The target is a zinc ribbon domain-containing protein from a Clostridiaceae bacterium.

Target sequence: MSQKYILSCNQCNYSSEFKIGKSSNQEAWIEKLKVQIRENRFGEETRLFLENHPDVKINAFWAVYTCPSCGRIRQRVRMRMESAEKSFAYRNYCDDCGARMAQVSDIMHVHCPSCKQPLIVETF

Starting nanobody, numbered sequentially along its chain: QVQLVESGGGSVQPGESLRLSCQASGRLSDFVIVAWYRQAPGKQRELVARIHKNGGADYGDSAWGRFTISRDNTRNTVYLQMTSLNVEDTAVYYCNGEKIGDSPDGNRISYWGRGTQVTVSS

Structure prediction before any mutation:
């Protein structure tokens, strides 16, 4: 199951909603992700890994990522694929500056991308 | 429309070097990733080298230690310097550029060149 969070800044007008966690129908979501991978929506390296290892187990969930370069905050898919021989971890990149994004480990300690102050976290 | 054009392929003998070029028709900086892939007859396409917008590079297992990827943003070109070539390096080499779409989920948008042939034979 996924949980919704609203992150807002009490110093400026930044506010954004994110969800974290697995789908309520995780099997169906994994099959949709496989289709998207084959359509190259997760990049060529990801597509090749699936093509070369059709027996993979995919572990995926929604996660929050931040850009260490510009501070942008995004909801992305965290995805790992594991076969008997190899594993693959999908890399998320910032849509603004292109830097590799870092997964937020503690949603309660995220800073506003504009004013750099700690964000207020509400759940729904 | 953004286009990627490869050049620099050809026939060489084992031990020789080649430099491949991938020129973008738009701004190279619009791509978060530019990569070289190769595909030999009867084999799966494989990553050769990848360069990130902000400078980091990764290499596939077959290229490790022998090839170098670099970029020149003023010429809108990514280079693959290949040294110590051997017959197993014979393949069509493809330039791939990836942008991140405007969607909040960060989908990749992929652009491909037509490929350039590299042949290593004695």
């Amino acid at each position: 199951m996924s949980q919704k969070y609203i992150l807002s800044c009490n110093q400026c007008n930044y506010s954004s909603e994110f969800k974290i966690g697995k789908s309520s129908n995780q099997e169906a979501w994994i099959e949709k992700l496989k289709v998207q991978i084959r359509e190259n929506r997760f990049g060529e390296e990801t597509r090749l890994f699936l093509e070369n290892h059709p027996d993979v187990k995919i572990n995926a969930f929604w996660a929050v990522y931040t850009c260490p370069s510009c501070g942008r905050i995004r909801q992305r898919v965290r995805m790992r694929m594991e076969s008997a021989e190899k594993s693959f971890a999908y890399r998320n990149y910032c849509d603004d500056c292109g830097a590799r994004m870092a997964q937020v480990s503690d949603i309660m300690h995220v800073h506003c991308p504009s004013c750099k102050q700690p964000l207020i976290v509400e759940t729904f | 429309q953004v286009q990627l054009v490869e050049s620099g392929g050809g026939s060489v003998q084992p031990g020789e070097s080649l430099r491949l070029s991938c020129q973008a028709s738009g701004r190279l900086s619009d791509f978060v990733i530019v990569a070289w892939y190769r595909q030999a007859p009867g084999k799966q396409r494989e990553l050769v080298a990848r360069i990130h917008k902000n400078g980091g590079a990764d290499y596939g297992d077959s290229a490790w230690g022998r090839f170098t990827i670099s970029r020149d943003n003023t010429r809108n070109t990514v280079y693959l310097q290949m040294t110590s070539l051997n017959v197993e390096d014979t393949a069509v080499y493809y330039c791939n550029g990836e942008k991140i779409g405007d969607s909040p989920d960060g989908n990749r948008i992929s652009y491909w060149g037509r490929g350039t042939q590299v042949t290593v034979s004695s």

All structures and binding outcomes described here are computed predictions, not measurements.

## Trial 1: S110D

Ser110, in the binder's CDR3 loop, only grazes target Asn40. S110D is predicted to destabilize the complex severely, so the starting nanobody remains the parent sequence. The variant has no reliable pose, though its new negative charge may be unwelcome here.

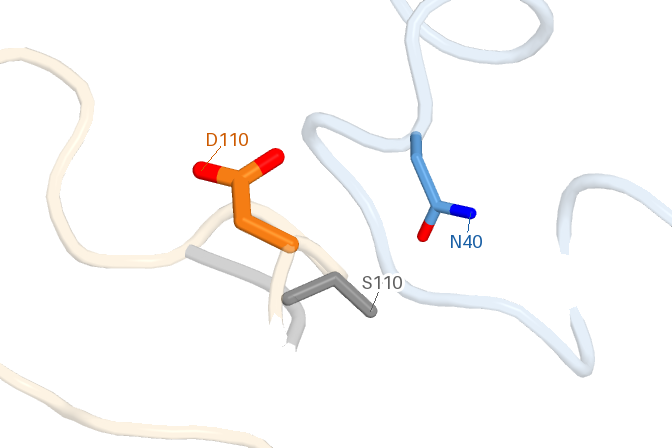
S110D near target Asn40, overlaid on the parent pose, with the old side chain gray, the new one orange and the target blue. Each close-up shows one of several predicted models, with close polar atoms joined by dashes; the discussion ignores those that don't recur across predictions.

## Trial 2: I33K and S110R

I33K replaces a CDR1 residue packed against target Tyr93, while S110R puts a positive charge near target Asn40. The pair is computed to be highly unfavorable. No dependable pose emerges; burying lysine at a hydrophobic contact could be costly, but either edit may be responsible.

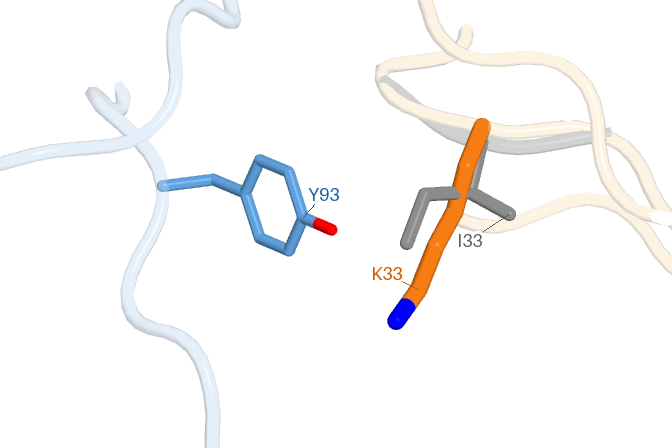
I33K beside target Tyr93, overlaid on the parent pose.

## Trial 3: K53E and R108E

K53E and R108E reverse two binder charges. Lys53 in CDR2 rests on target Cys97, while Arg108 in CDR3 touches target Arg41, Phe42, Gly43, Tyr90, Arg91 and Tyr93. Together the edits are expected to hurt badly. The binder cannot be placed with confidence, plausibly because Arg108's network of packing and hydrogen bonds is disrupted.

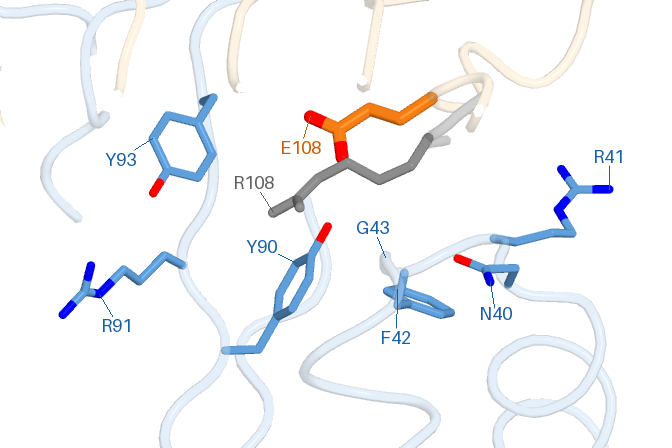
R108E overlaid on the parent pose, near target Arg41, Phe42, Tyr90 and Tyr93.

## Trial 4: I33Y

I33Y enlarges the binder side chain lying against target Tyr93. The edit is predicted to diminish binding. Tyrosine keeps that contact, and binder Ser110 gains a hydrogen bond to target Asn40, but binder Glu98 loses target Gly43 and Glu44. The bulkier ring may disturb the fit nearby.

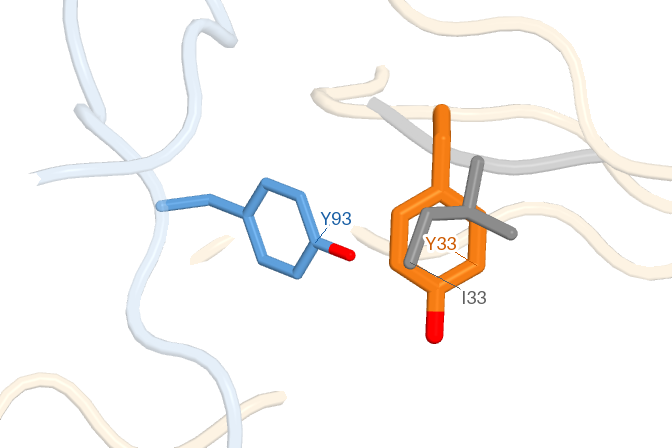
I33Y against target Tyr93.

## Trial 5: K53F and I100K

K53F alters the binder's contact with target Cys97, and I100K changes a CDR3 residue packed on target Asp95. The combination is predicted to destabilize the complex greatly. Lysine might seem a natural partner for aspartate, but without a trustworthy pose, the contacts cannot explain the result.

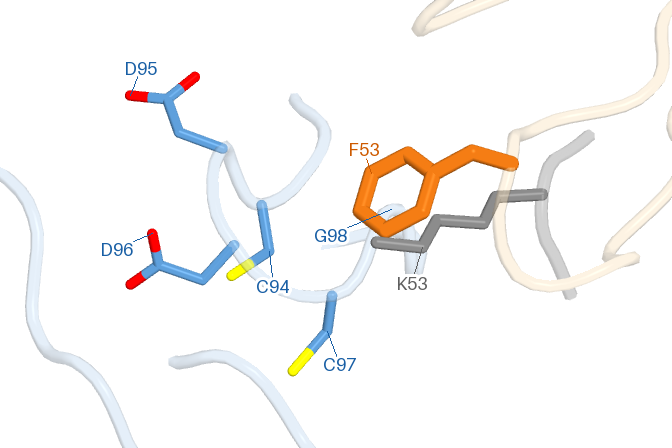
K53F beside the target stretch from Cys94 to Gly98.

## Trial 6: G56S and G106Y

G56S and G106Y give side chains to two binder glycines. Gly56 in CDR2 has no lasting target contact, and Gly106 in CDR3 skims target Arg76 and Tyr90. The pair is predicted to boost binding, and both edits enter the parent sequence.

Tyr106 hydrogen-bonds to target Arg74 and packs against it, Arg76 and Asp95, although binder His52 stops packing on target Tyr93. Ser56 still has no steady partner, so the tyrosine is the likelier contributor, though it is not tested alone.

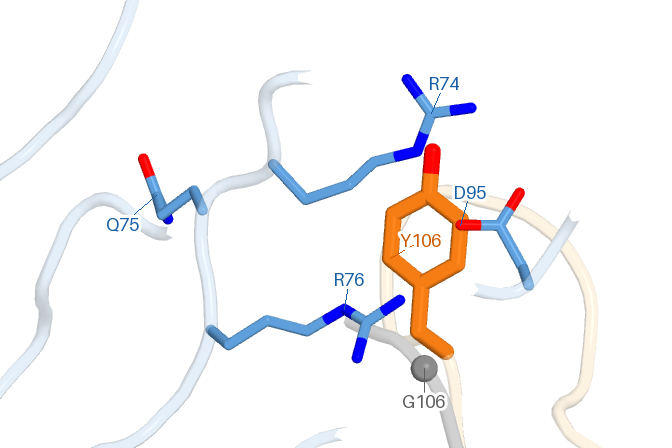
G106Y among target Arg74, Gln75, Arg76 and Asp95.

## Trial 7: H52G and S110D

H52G removes a CDR2 side chain hydrogen-bonded to target Tyr93, while S110D again adds an acid near target Asn40. This pairing is computed to be unfavorable.

The pose shifts, and binder Arg50 takes over the bond to Tyr93. Binder Asp110 hydrogen-bonds to Asn40 but lies close to target Glu44. Repulsion there could contribute, consistent with the result for S110D alone.

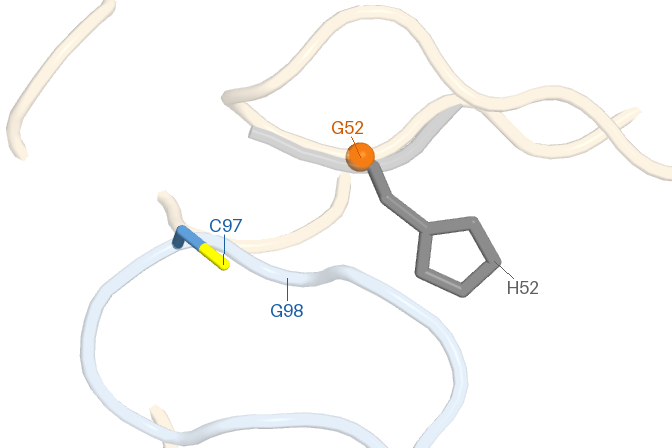
H52G near target Cys97 and Gly98, with the old binder overlaid on the new pose.

## Trial 8: H52G and G101A

H52G again removes the histidine bonded to target Tyr93, now alongside G101A, at a CDR3 position that brushes target Asp95. These edits are expected to help, and both are carried forward.

Gly52 only skims target Cys97 and Gly98, and Ala101 has no steady contact. The pose shifts, bringing binder Arg50 against Tyr93 and binder Val32 from Tyr93 to target Asp96, while binder Gln44 hydrogen-bonds to target Asn52. Removing the histidine may let the binder settle differently, but neither edit is isolated.

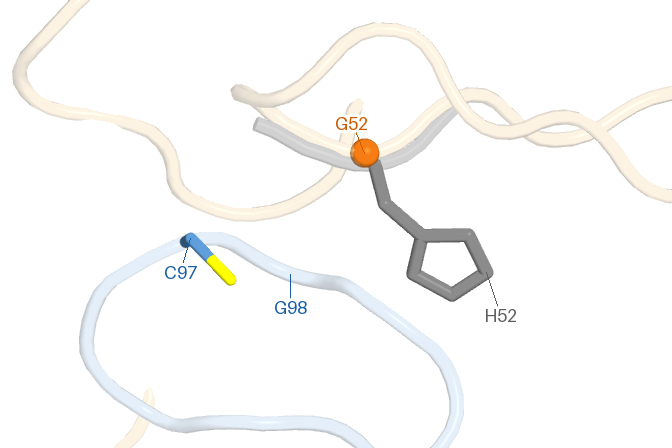
H52G and target Cys97 and Gly98, with the previous binder placed on the new pose.

## Trial 9: R108D

Binder Arg108 hydrogen-bonds to target Tyr90 and the backbones of Arg41 and Phe42, and packs against Phe42, Gly43 and Tyr93. R108D is predicted to diminish binding sharply. No reliable pose remains. This single edit suggests that a short acid cannot replace arginine's reach and hydrogen-bond donors.

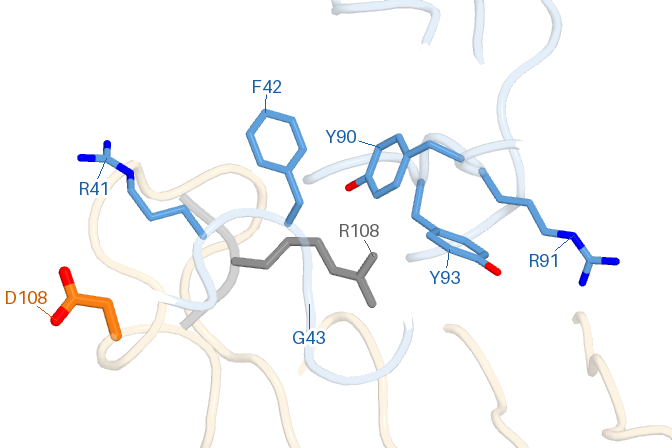
R108D overlaid on the parent pose, among target Arg41, Phe42, Tyr90 and Tyr93.

## Trial 10: V32L and Y106R

V32L enlarges a CDR1 residue touching target Asp96. Y106R replaces a ring that now lies against target Phe42, Arg76 and Tyr90 and hydrogen-bonds to Tyr90. The result is computed to be strongly unfavorable.

Binder Leu32 meets target Asp95 and Gly98, and Arg106 forms a salt bridge with Asp95. That bridge probably cannot repay the lost aromatic packing.

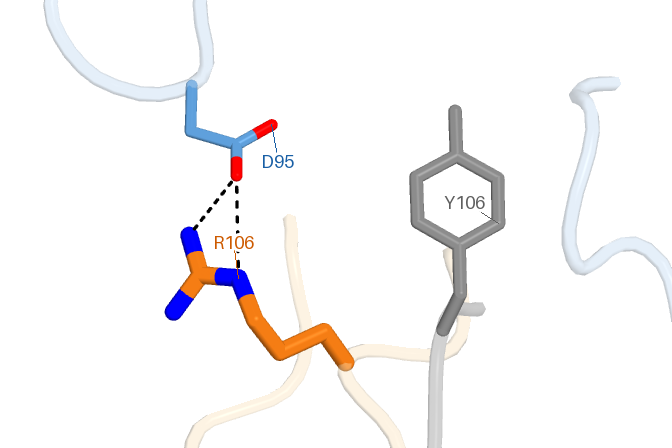
Y106R near target Asp95, with the old binder overlaid on the new pose.

## Trial 11: S56L and Y106Q

S56L changes a binder serine in light contact with target Gly98 and Ala99, while Y106Q removes the ring from target Phe42, Arg76 and Tyr90. The edits are expected to hurt considerably.

Leu56 finds no stable partner, and Gln106 packs only on target Arg41. Glutamine can form hydrogen bonds, but seems a poor substitute for tyrosine's broad surface.

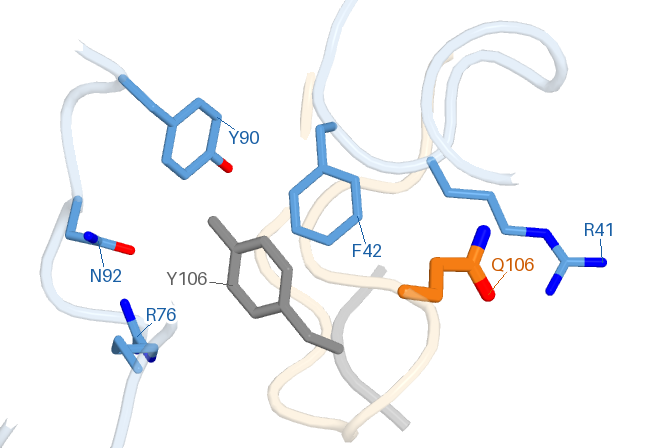
Y106Q with target Arg41, Phe42, Arg76 and Tyr90.

## Trial 12: D58E

Binder Asp58 in CDR2 makes a salt bridge with target Arg91 and a hydrogen bond with target Tyr93. D58E is predicted to stabilize the complex and joins the parent sequence.

Glu58 keeps both interactions, adds a salt bridge to target Arg100 and packs against Tyr93. One extra methylene apparently lets the same charge reach both arginines.

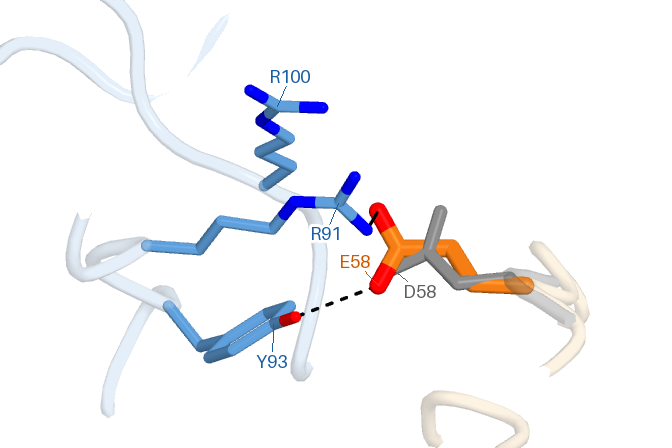
D58E with target Arg91, Tyr93 and Arg100.

## Trial 13: E98D and Y106N

E98D shortens a CDR3 acid that grazes target Gly43, and Y106N replaces the tyrosine contacting target Arg41, Phe42, Arg76 and Tyr90. Together they are predicted to diminish binding greatly.

Binder Asp98 still just reaches Gly43. Asn106 packs against and hydrogen-bonds to Arg76 but loses the other three partners, again suggesting that the ring matters.

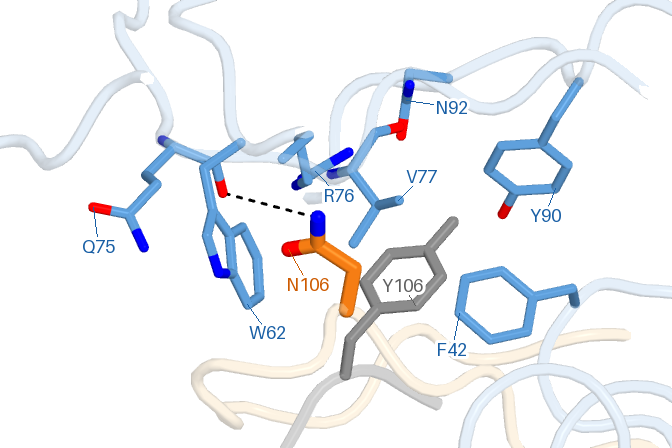
Y106N near target Phe42, Arg76 and Tyr90.

## Trial 14: Y106R and N107D

Y106R removes the same tyrosine contacts, while N107D changes its CDR3 neighbor, which rests on target Arg41. The pair is computed to be very unfavorable.

Binder Asp107 forms a salt bridge with Arg41, and Arg106 pairs with target Asp95 and Asp96 but approaches the positive target Arg74. That repulsion and the missing ring may outweigh the new bridges.

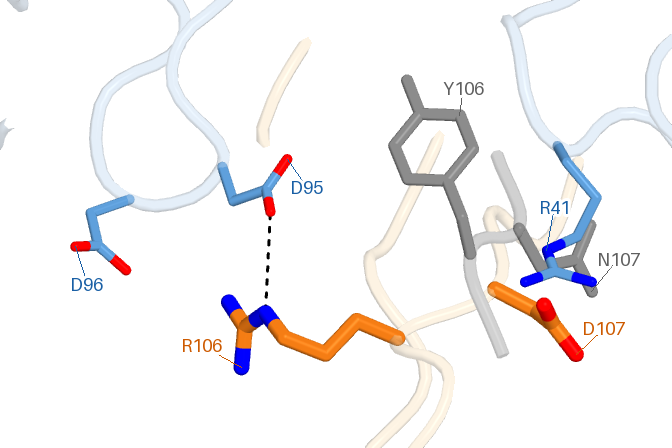
Y106R and N107D near target Arg41, Asp95 and Asp96, with the old binder overlaid on the new pose.

## Trial 15: S103G

S103G trims a CDR3 residue with no persistent target contact. The edit is expected to help and is kept in the parent sequence.

Gly103 has no steady partner either, but binder Asp102 now packs on target Asp95, and binder Asp105 gains a backbone hydrogen bond to target Arg41. Glycine's flexibility may let the loop fit more closely.

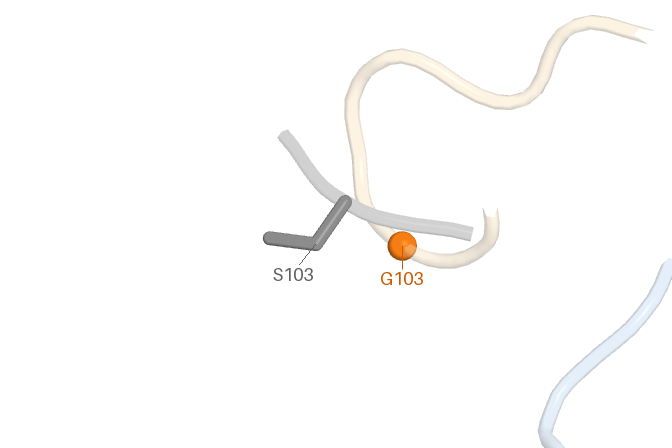
S103G, with no target residue close enough to be drawn.

## Trial 16: D102M and N107D

D102M removes a binder acid salt-bridged to target Arg74 and Arg76, though also close to target Asp95. N107D adds an acid against target Arg41. The edits are predicted to destabilize the complex substantially.

Met102 retains only the Asp95 contact. Asp107 pairs with Arg41, but binder Asp105 and Tyr106 lose their backbone hydrogen bonds to it. Either set of losses could explain the outcome.

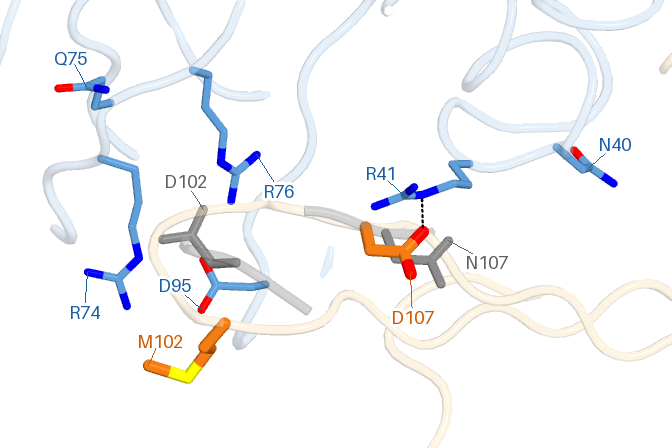
D102M and N107D with target Arg41, Arg74, Arg76 and Asp95.

## Trial 17: K53I and I100R

K53I changes a binder residue that packs on target Cys97 and shares a backbone hydrogen bond with it. I100R replaces the isoleucine lying against target Tyr93 and Asp95. This combination is expected to hurt severely. No credible pose results; a long, charged residue may fit poorly at binder position 100, but the two edits' effects cannot be separated.

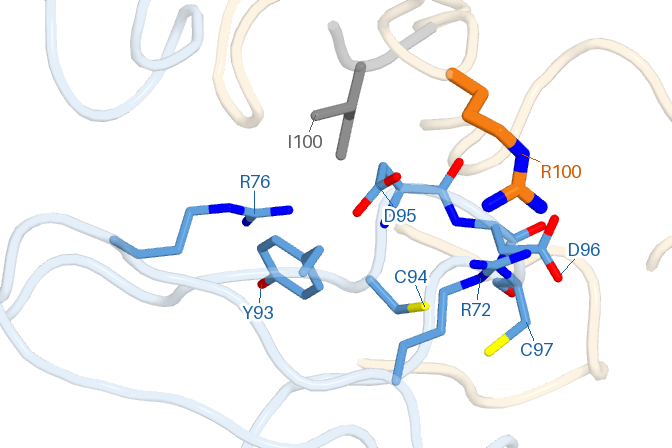
I100R overlaid on the parent pose, near target Arg76, Tyr93 and Asp95.

## The resulting design

The best design comes from trial 15 and carries H52G, G56S, D58E, G101A, S103G and G106Y. Together these edits are predicted to boost binding greatly over the start, with a confidently modelled interface.

Final sequence: QVQLVESGGGSVQPGESLRLSCQASGRLSDFVIVAWYRQAPGKQRELVARIGKNGSAEYGDSAWGRFTISRDNTRNTVYLQMTSLNVEDTAVYYCNGEKIADGPDYNRISYWGRGTQVTVSS

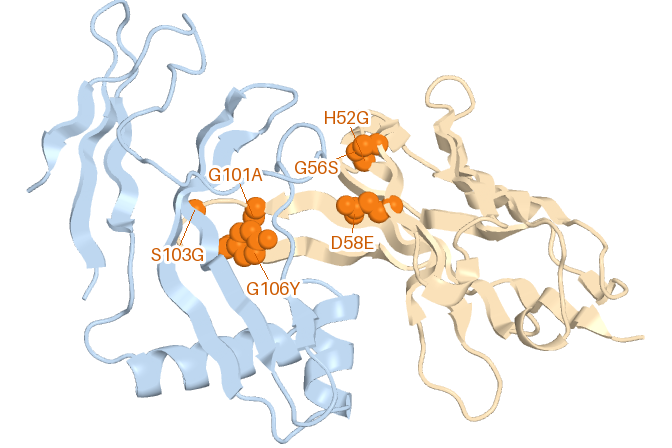
The final complex, with the target pale blue, the binder pale orange and side chains that differ from the start as orange spheres.

## What the predictions favor

In CDR3, the predictions favor Arg108 against target Phe42, Tyr90 and Tyr93, an aromatic Tyr106 against target Phe42 and Arg76, and an acid at 102 facing target Arg74 and Arg76. In CDR2, they prefer glutamate at 58, long enough to reach target Arg91 and Arg100. Binder Ile33 and Ile100 provide compact hydrophobic packing on target Tyr93, while binder Lys53 and Asn54 hold the backbone of target Cys97. The unedited framework residues Tyr37, Gln44, Arg45, Leu47 and Trp112 cover the target helix from Glu44 to Asn52.

Glycine is favored at binder position 103, and at 52 when paired with Ala101, perhaps for flexibility and room. The clearest things to avoid are aspartate at binder positions 108 or 110 and tyrosine at 33. Replacing Lys53, Ile100, Asp102, Tyr106 or Asn107 is also disfavored, though only paired edits show this. New salt bridges are not predicted to pay off when they come at the cost of established packing and hydrogen bonds.